Scientist: The target is a SUKH-3 immunity protein from Aureliella helgolandensis: MLKDLILSLHSNIKSGEMSREIADFLTEKGVPAWLQEELVQAYTVQPVALGPFEFSSVAELIYHNTGEPYGVFCDSGYLNLAYGPSGDHIATELATGMMFIVNHDEFWEYYSESGVTHPPDVRTRMINPNLDFNAFWLRAALEPDFPCDAYEAEEIWPRYMQETDGTIP

The starting design is a 74-residue minibinder: SEEEEAEFRRAIAEAVAATGADVKYEIDFDEKVVRLEVLGFPVALKYKSRNVDSDLVKEKVIHAIKIVAYVLRQ

Where do they meet?

Colleague: The site joins the target's N-terminus to a region near its C-terminus. On the binder's second helix, Ile67 and Val71 cover a largely hydrophobic patch that includes target Leu5, Leu9, Leu138 and Leu142, while Tyr70 and Gln74 rest against target Asp4. The binder's third strand contributes Phe41, Ala44 and Lys46. All structures and outcomes here come from computation, not from laboratory measurement.

Scientist: With the V43Y variant, does the binder become less sticky toward the target?

Colleague: Yes, it is predicted to be far less sticky. Val43, on the third strand, only grazes target Leu142 and Glu143, and with tyrosine no reliable binding arrangement emerges. The aromatic ring may be too bulky for this spot.

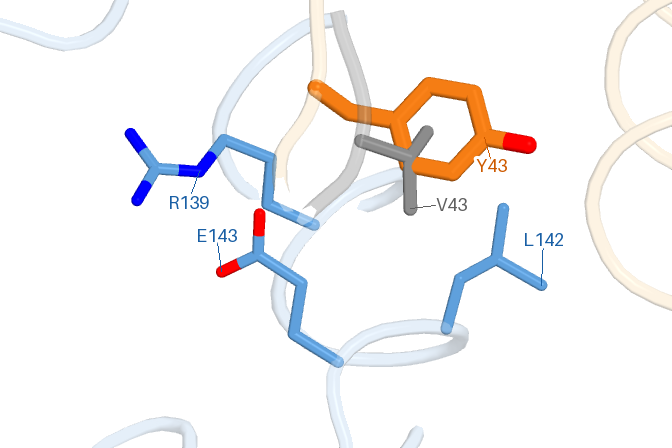
V43Y, with the old side chain in gray, the new one in orange, and target Arg139, Leu142 and Glu143 in blue. Here and below, any dashes link polar atoms that lie close in one sampled model; the discussion ignores those that don't recur across predictions.

Scientist: True or false: R9E makes this a weaker binder.

Colleague: False; its predicted binding barely shifts. Neither arginine nor glutamate at this first-helix position keeps up any contact with the target, which probably explains why reversing the charge matters so little. The working design keeps Arg9.

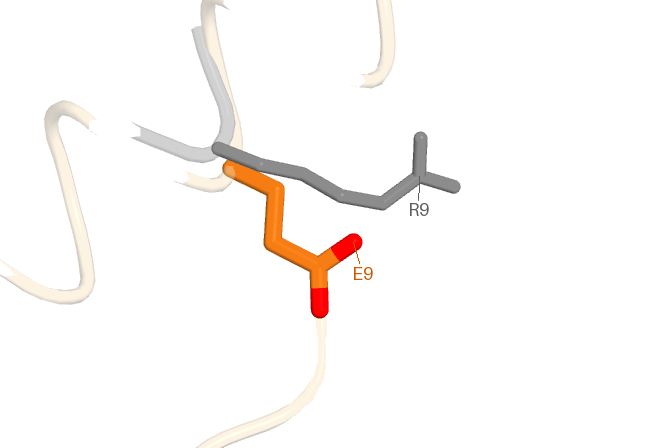
R9E, with no target residue near enough to be drawn.

Scientist: Would V71W hurt how the binder sticks?

Colleague: Yes, it's predicted to hurt badly. Val71 nestles among target Met1, Asp4, Leu5 and Leu138, whereas the tryptophan variant cannot be placed with confidence. A space that suits valine probably cannot hold a double ring.

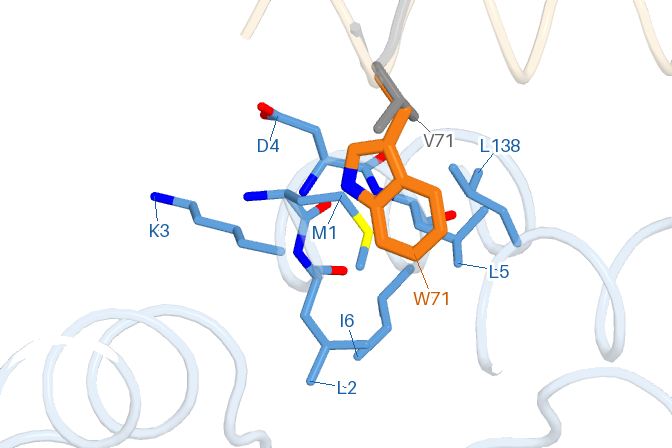
V71W laid onto the earlier pose, with target residues including Met1, Asp4, Leu5 and Leu138.

Scientist: Identify the impact of F41H on binding strength.

Colleague: Predicted strength decreases sharply. Phe41 lies against target Ala135, Leu138 and Arg139, and histidine leaves the complex uncertain. It is also a ring, but smaller and more polar, so hydrophobic surface seems to matter here.

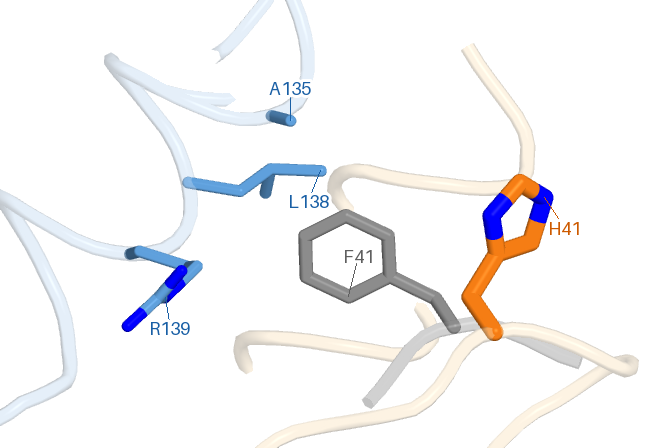
F41H laid onto the earlier pose, beside target Ala135, Leu138 and Arg139.

Scientist: Does A44L make the binder less sticky?

Colleague: Yes, much less, by prediction. Ala44 makes a backbone hydrogen bond to target Glu143, and the leucine variant has no dependable fit. That bond needs the strand to come close, which a larger side chain may prevent.

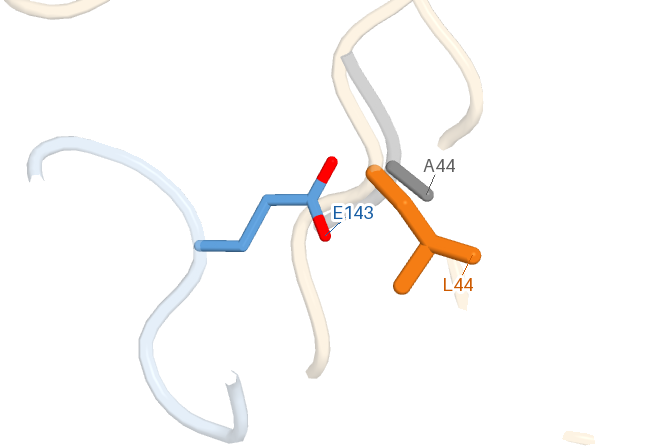
A44L beside target Glu143.

Scientist: True or false: I67A weakens binding.

Colleague: True, the modelled binding is weaker. Ile67 contacts target Ser8, Leu9 and Leu142. With alanine the binder sits differently, and this position meets target Asp4 and Leu5 instead. Isoleucine's bulk may help hold the helix in register.

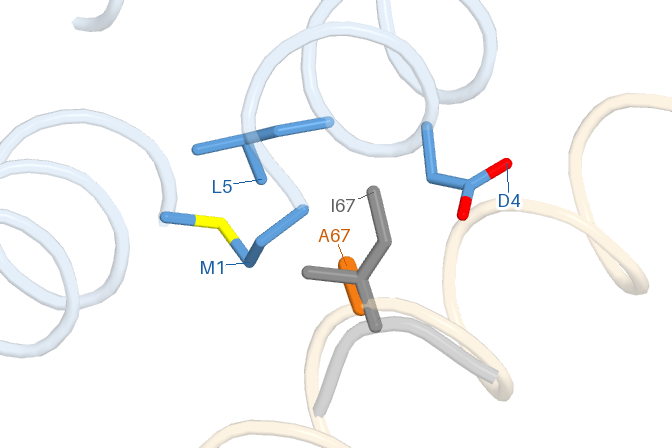
I67A, with the old binder laid onto the new pose, near target Met1, Asp4 and Leu5.

Scientist: Would V68T hurt binding?

Colleague: Yes, it's expected to hurt a great deal. Val68, on the second helix, just brushes target Leu142, yet threonine yields no trustworthy pose. The two are similar in shape, so the cost may come from putting a hydroxyl in nonpolar surroundings.

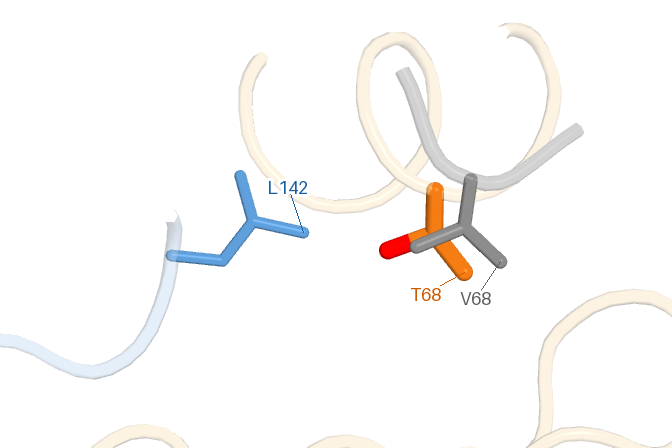
V68T laid onto the earlier pose, beside target Leu142.

Scientist: What is the impact of I67L on binding strength?

Colleague: Computed strength falls steeply. Isoleucine's contacts with target Ser8, Leu9 and Leu142 give way to an uncertain placement. Leucine is the same size but branches farther from the backbone, suggesting that shape matters as well as hydrophobicity.

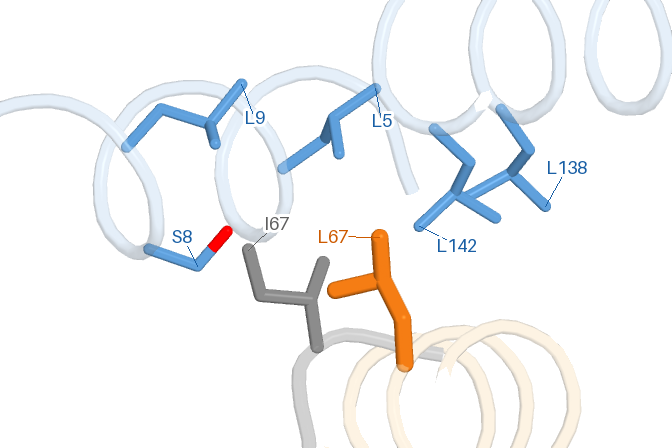
I67L among target Leu5, Ser8, Leu9, Leu138 and Leu142.

Scientist: With K60R, does the binder become less sticky?

Colleague: No, it is predicted to become stickier. Lys60, on the second helix, hardly reaches target Pro144, while arginine settles against it. The charge is unchanged, so the flat guanidinium group may simply offer the proline more surface. K60R enters the working design.

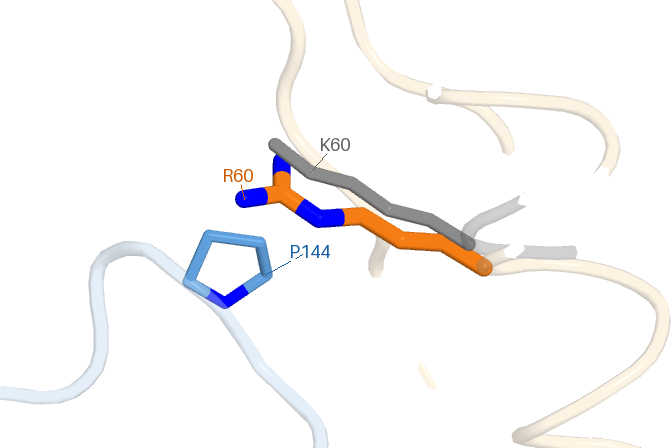
K60R beside target Pro144.

Scientist: True or false: adding V71A makes it a weaker binder.

Colleague: True, far weaker in the prediction. Alanine keeps the contact with target Met1 but loses Asp4, Leu5 and Leu138. Taken with the tryptophan result, this suggests a space that can be underfilled as well as overfilled.

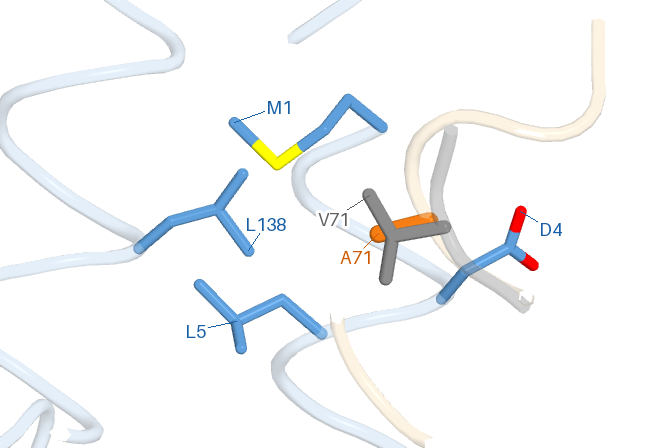
V71A with target Met1, Asp4, Leu5 and Leu138.

Scientist: Would K46W hurt how it sticks?

Colleague: Yes, it's predicted to hurt severely. Lys46 lies against target Asp145; tryptophan keeps that contact and adds target Arg159 and Tyr160. Losing a positive charge near an acidic residue may outweigh the extra packing, though the contacts alone don't explain the drop.

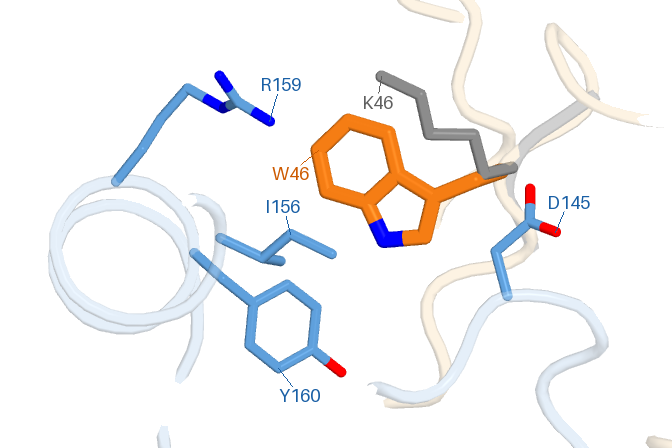
K46W, with the old binder laid onto the new pose, near target Asp145, Ile156, Arg159 and Tyr160.

Scientist: Identify the impact of P42R on binding strength.

Colleague: Predicted strength increases. At this third-strand position, proline and arginine alike only skim target Arg139 and Glu143, so the contacts offer no explanation. Removing proline might relax the strand's backbone. The mutation joins K60R in the working design.

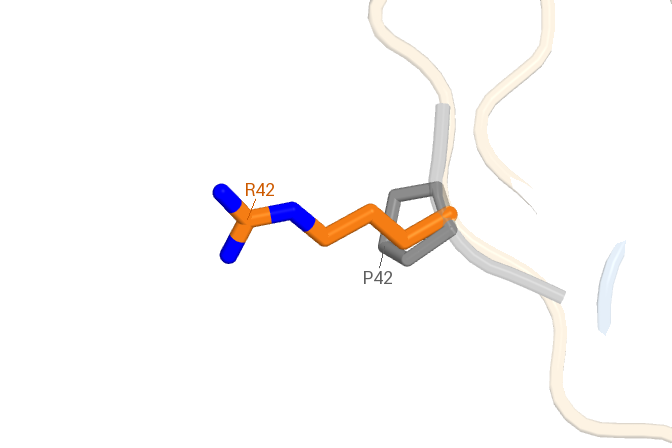
P42R, with no target residue close enough to be drawn.

Scientist: Is the V43L variant less sticky?

Colleague: No, it is expected to be stickier. In the working design Val43 now rests on target Leu142, and leucine reaches Glu143 too. Elsewhere, binder Arg35 gains contacts with target Gly166 and Ile168, and binder Ala44 with target Thr164, while binder Lys46 leaves target Asp145. Leucine may add reach without tyrosine's bulk, and the wider adjustment may contribute. V43L is carried forward.

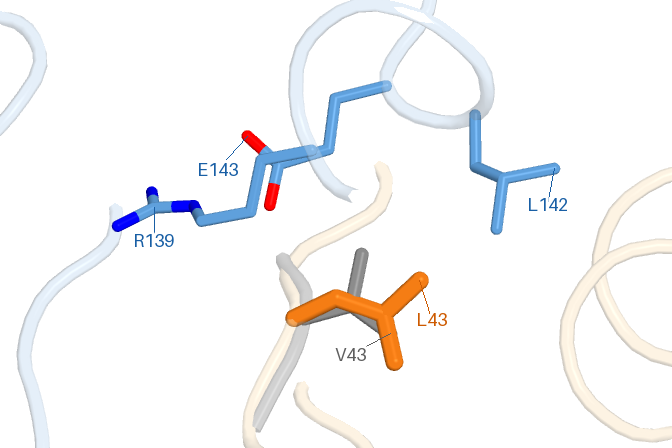
V43L, with the old binder laid onto the new pose, beside target Arg139, Leu142 and Glu143.

Scientist: True or false: I67L weakens this updated working design.

Colleague: True, predicted binding becomes much weaker. Leucine keeps isoleucine's contacts with target Ser8 and Leu142 and adds Leu5 and Leu9. Binder Leu43 picks up target Arg139, and binder Lys46 returns to target Asp145. However, binder Arg35 and Ala44 lose their new contacts with the target's C-terminal end. Accommodating leucine may tip the binder away from that region, and Ile67 stays.

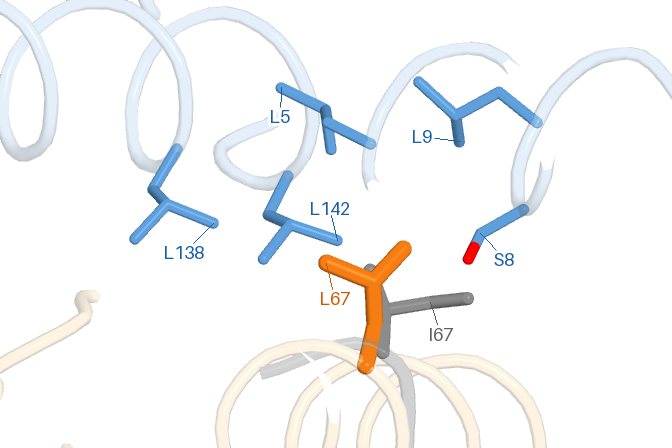
I67L with target Leu5, Ser8, Leu9, Leu138 and Leu142.

Scientist: Would L43N hurt binding?

Colleague: Yes, the predicted loss is large. Leu43 fits against target Leu142 and Glu143, but asparagine gives no convincing complex. It is roughly comparable in size, so its polar amide is probably a poor partner for the target's leucine.

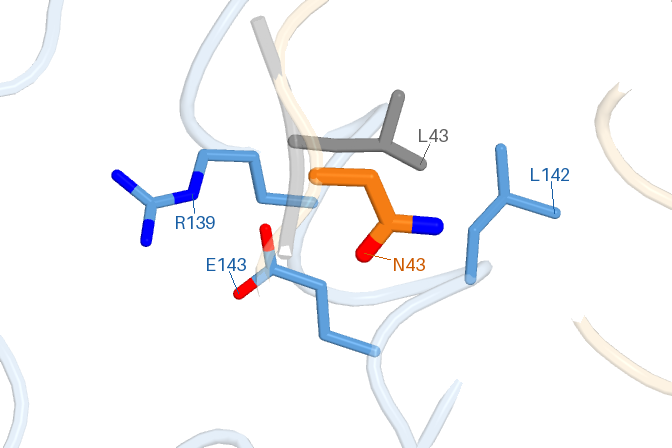
L43N laid onto the earlier pose, near target Arg139, Leu142 and Glu143.

Scientist: What does V68Q do to binding strength?

Colleague: Computed strength decreases greatly. Val68 has only glancing contact with target Leu142, yet with glutamine the binder's placement becomes unreliable. As with threonine, a polar group may disturb the interface edge or the binder's own packing.

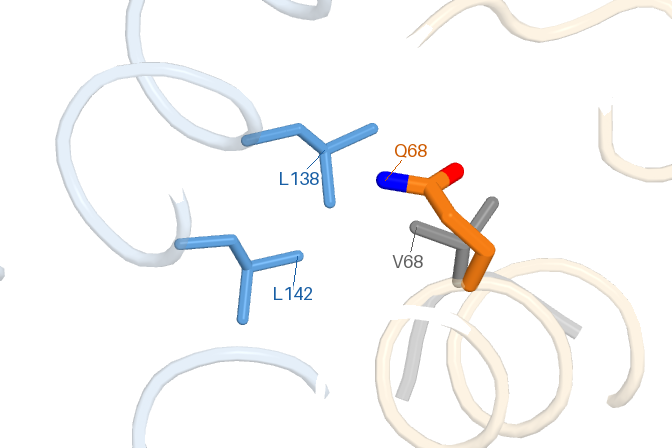
V68Q laid onto the earlier pose, beside target Leu138 and Leu142.

Scientist: Which design comes out best overall?

Colleague: The one carrying P42R, V43L and K60R: SEEEEAEFRRAIAEAVAATGADVKYEIDFDEKVVRLEVLGFRLALKYKSRNVDSDLVKERVIHAIKIVAYVLRQ

It is predicted to bind far better than the starting design, and its interface is modelled with confidence.

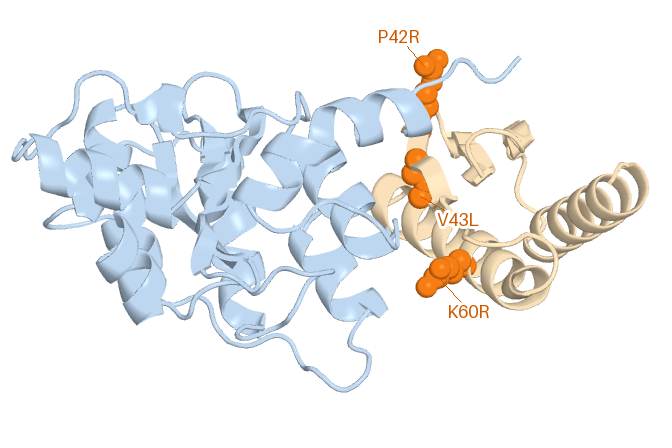
The whole final complex, with the target in pale blue, the binder in pale orange, and the side chains changed by P42R, V43L and K60R as orange spheres.

Scientist: So what does this target want from a binder?

Colleague: The predictions favor closely fitted hydrophobic side chains at the centre. On the binder's strand, that means Phe41 against target Ala135, Leu138 and Arg139, and Leu43 against target Leu142 and Glu143. On its helix, that means the beta-branched Ile67 against target Ser8 and Leu142, and Val71 against target Met1, Asp4 and Leu5. They also favor a small Ala44 where the binder's backbone bonds to target Glu143, and a nonpolar Val68 despite its slight contact.

Around that centre, they favor binder Arg60 against target Pro144, and arginine over proline at binder position 42. In the final model, binder Arg35 hydrogen-bonds to the backbone of target Glu163, Thr164 and Asp165, although no variant tests its contribution. Binder Lys46 forms a salt bridge with target Glu163, which supports keeping a positive charge there.

The predictions disfavor large aromatics at binder positions 43, 46 and 71, leucine at 44, polar replacements at 41, 43 and 68, and trimming 67 or 71 to alanine. Even leucine for Ile67 fares poorly in both backgrounds, so the fit of a side chain appears to matter more than how many target residues it touches.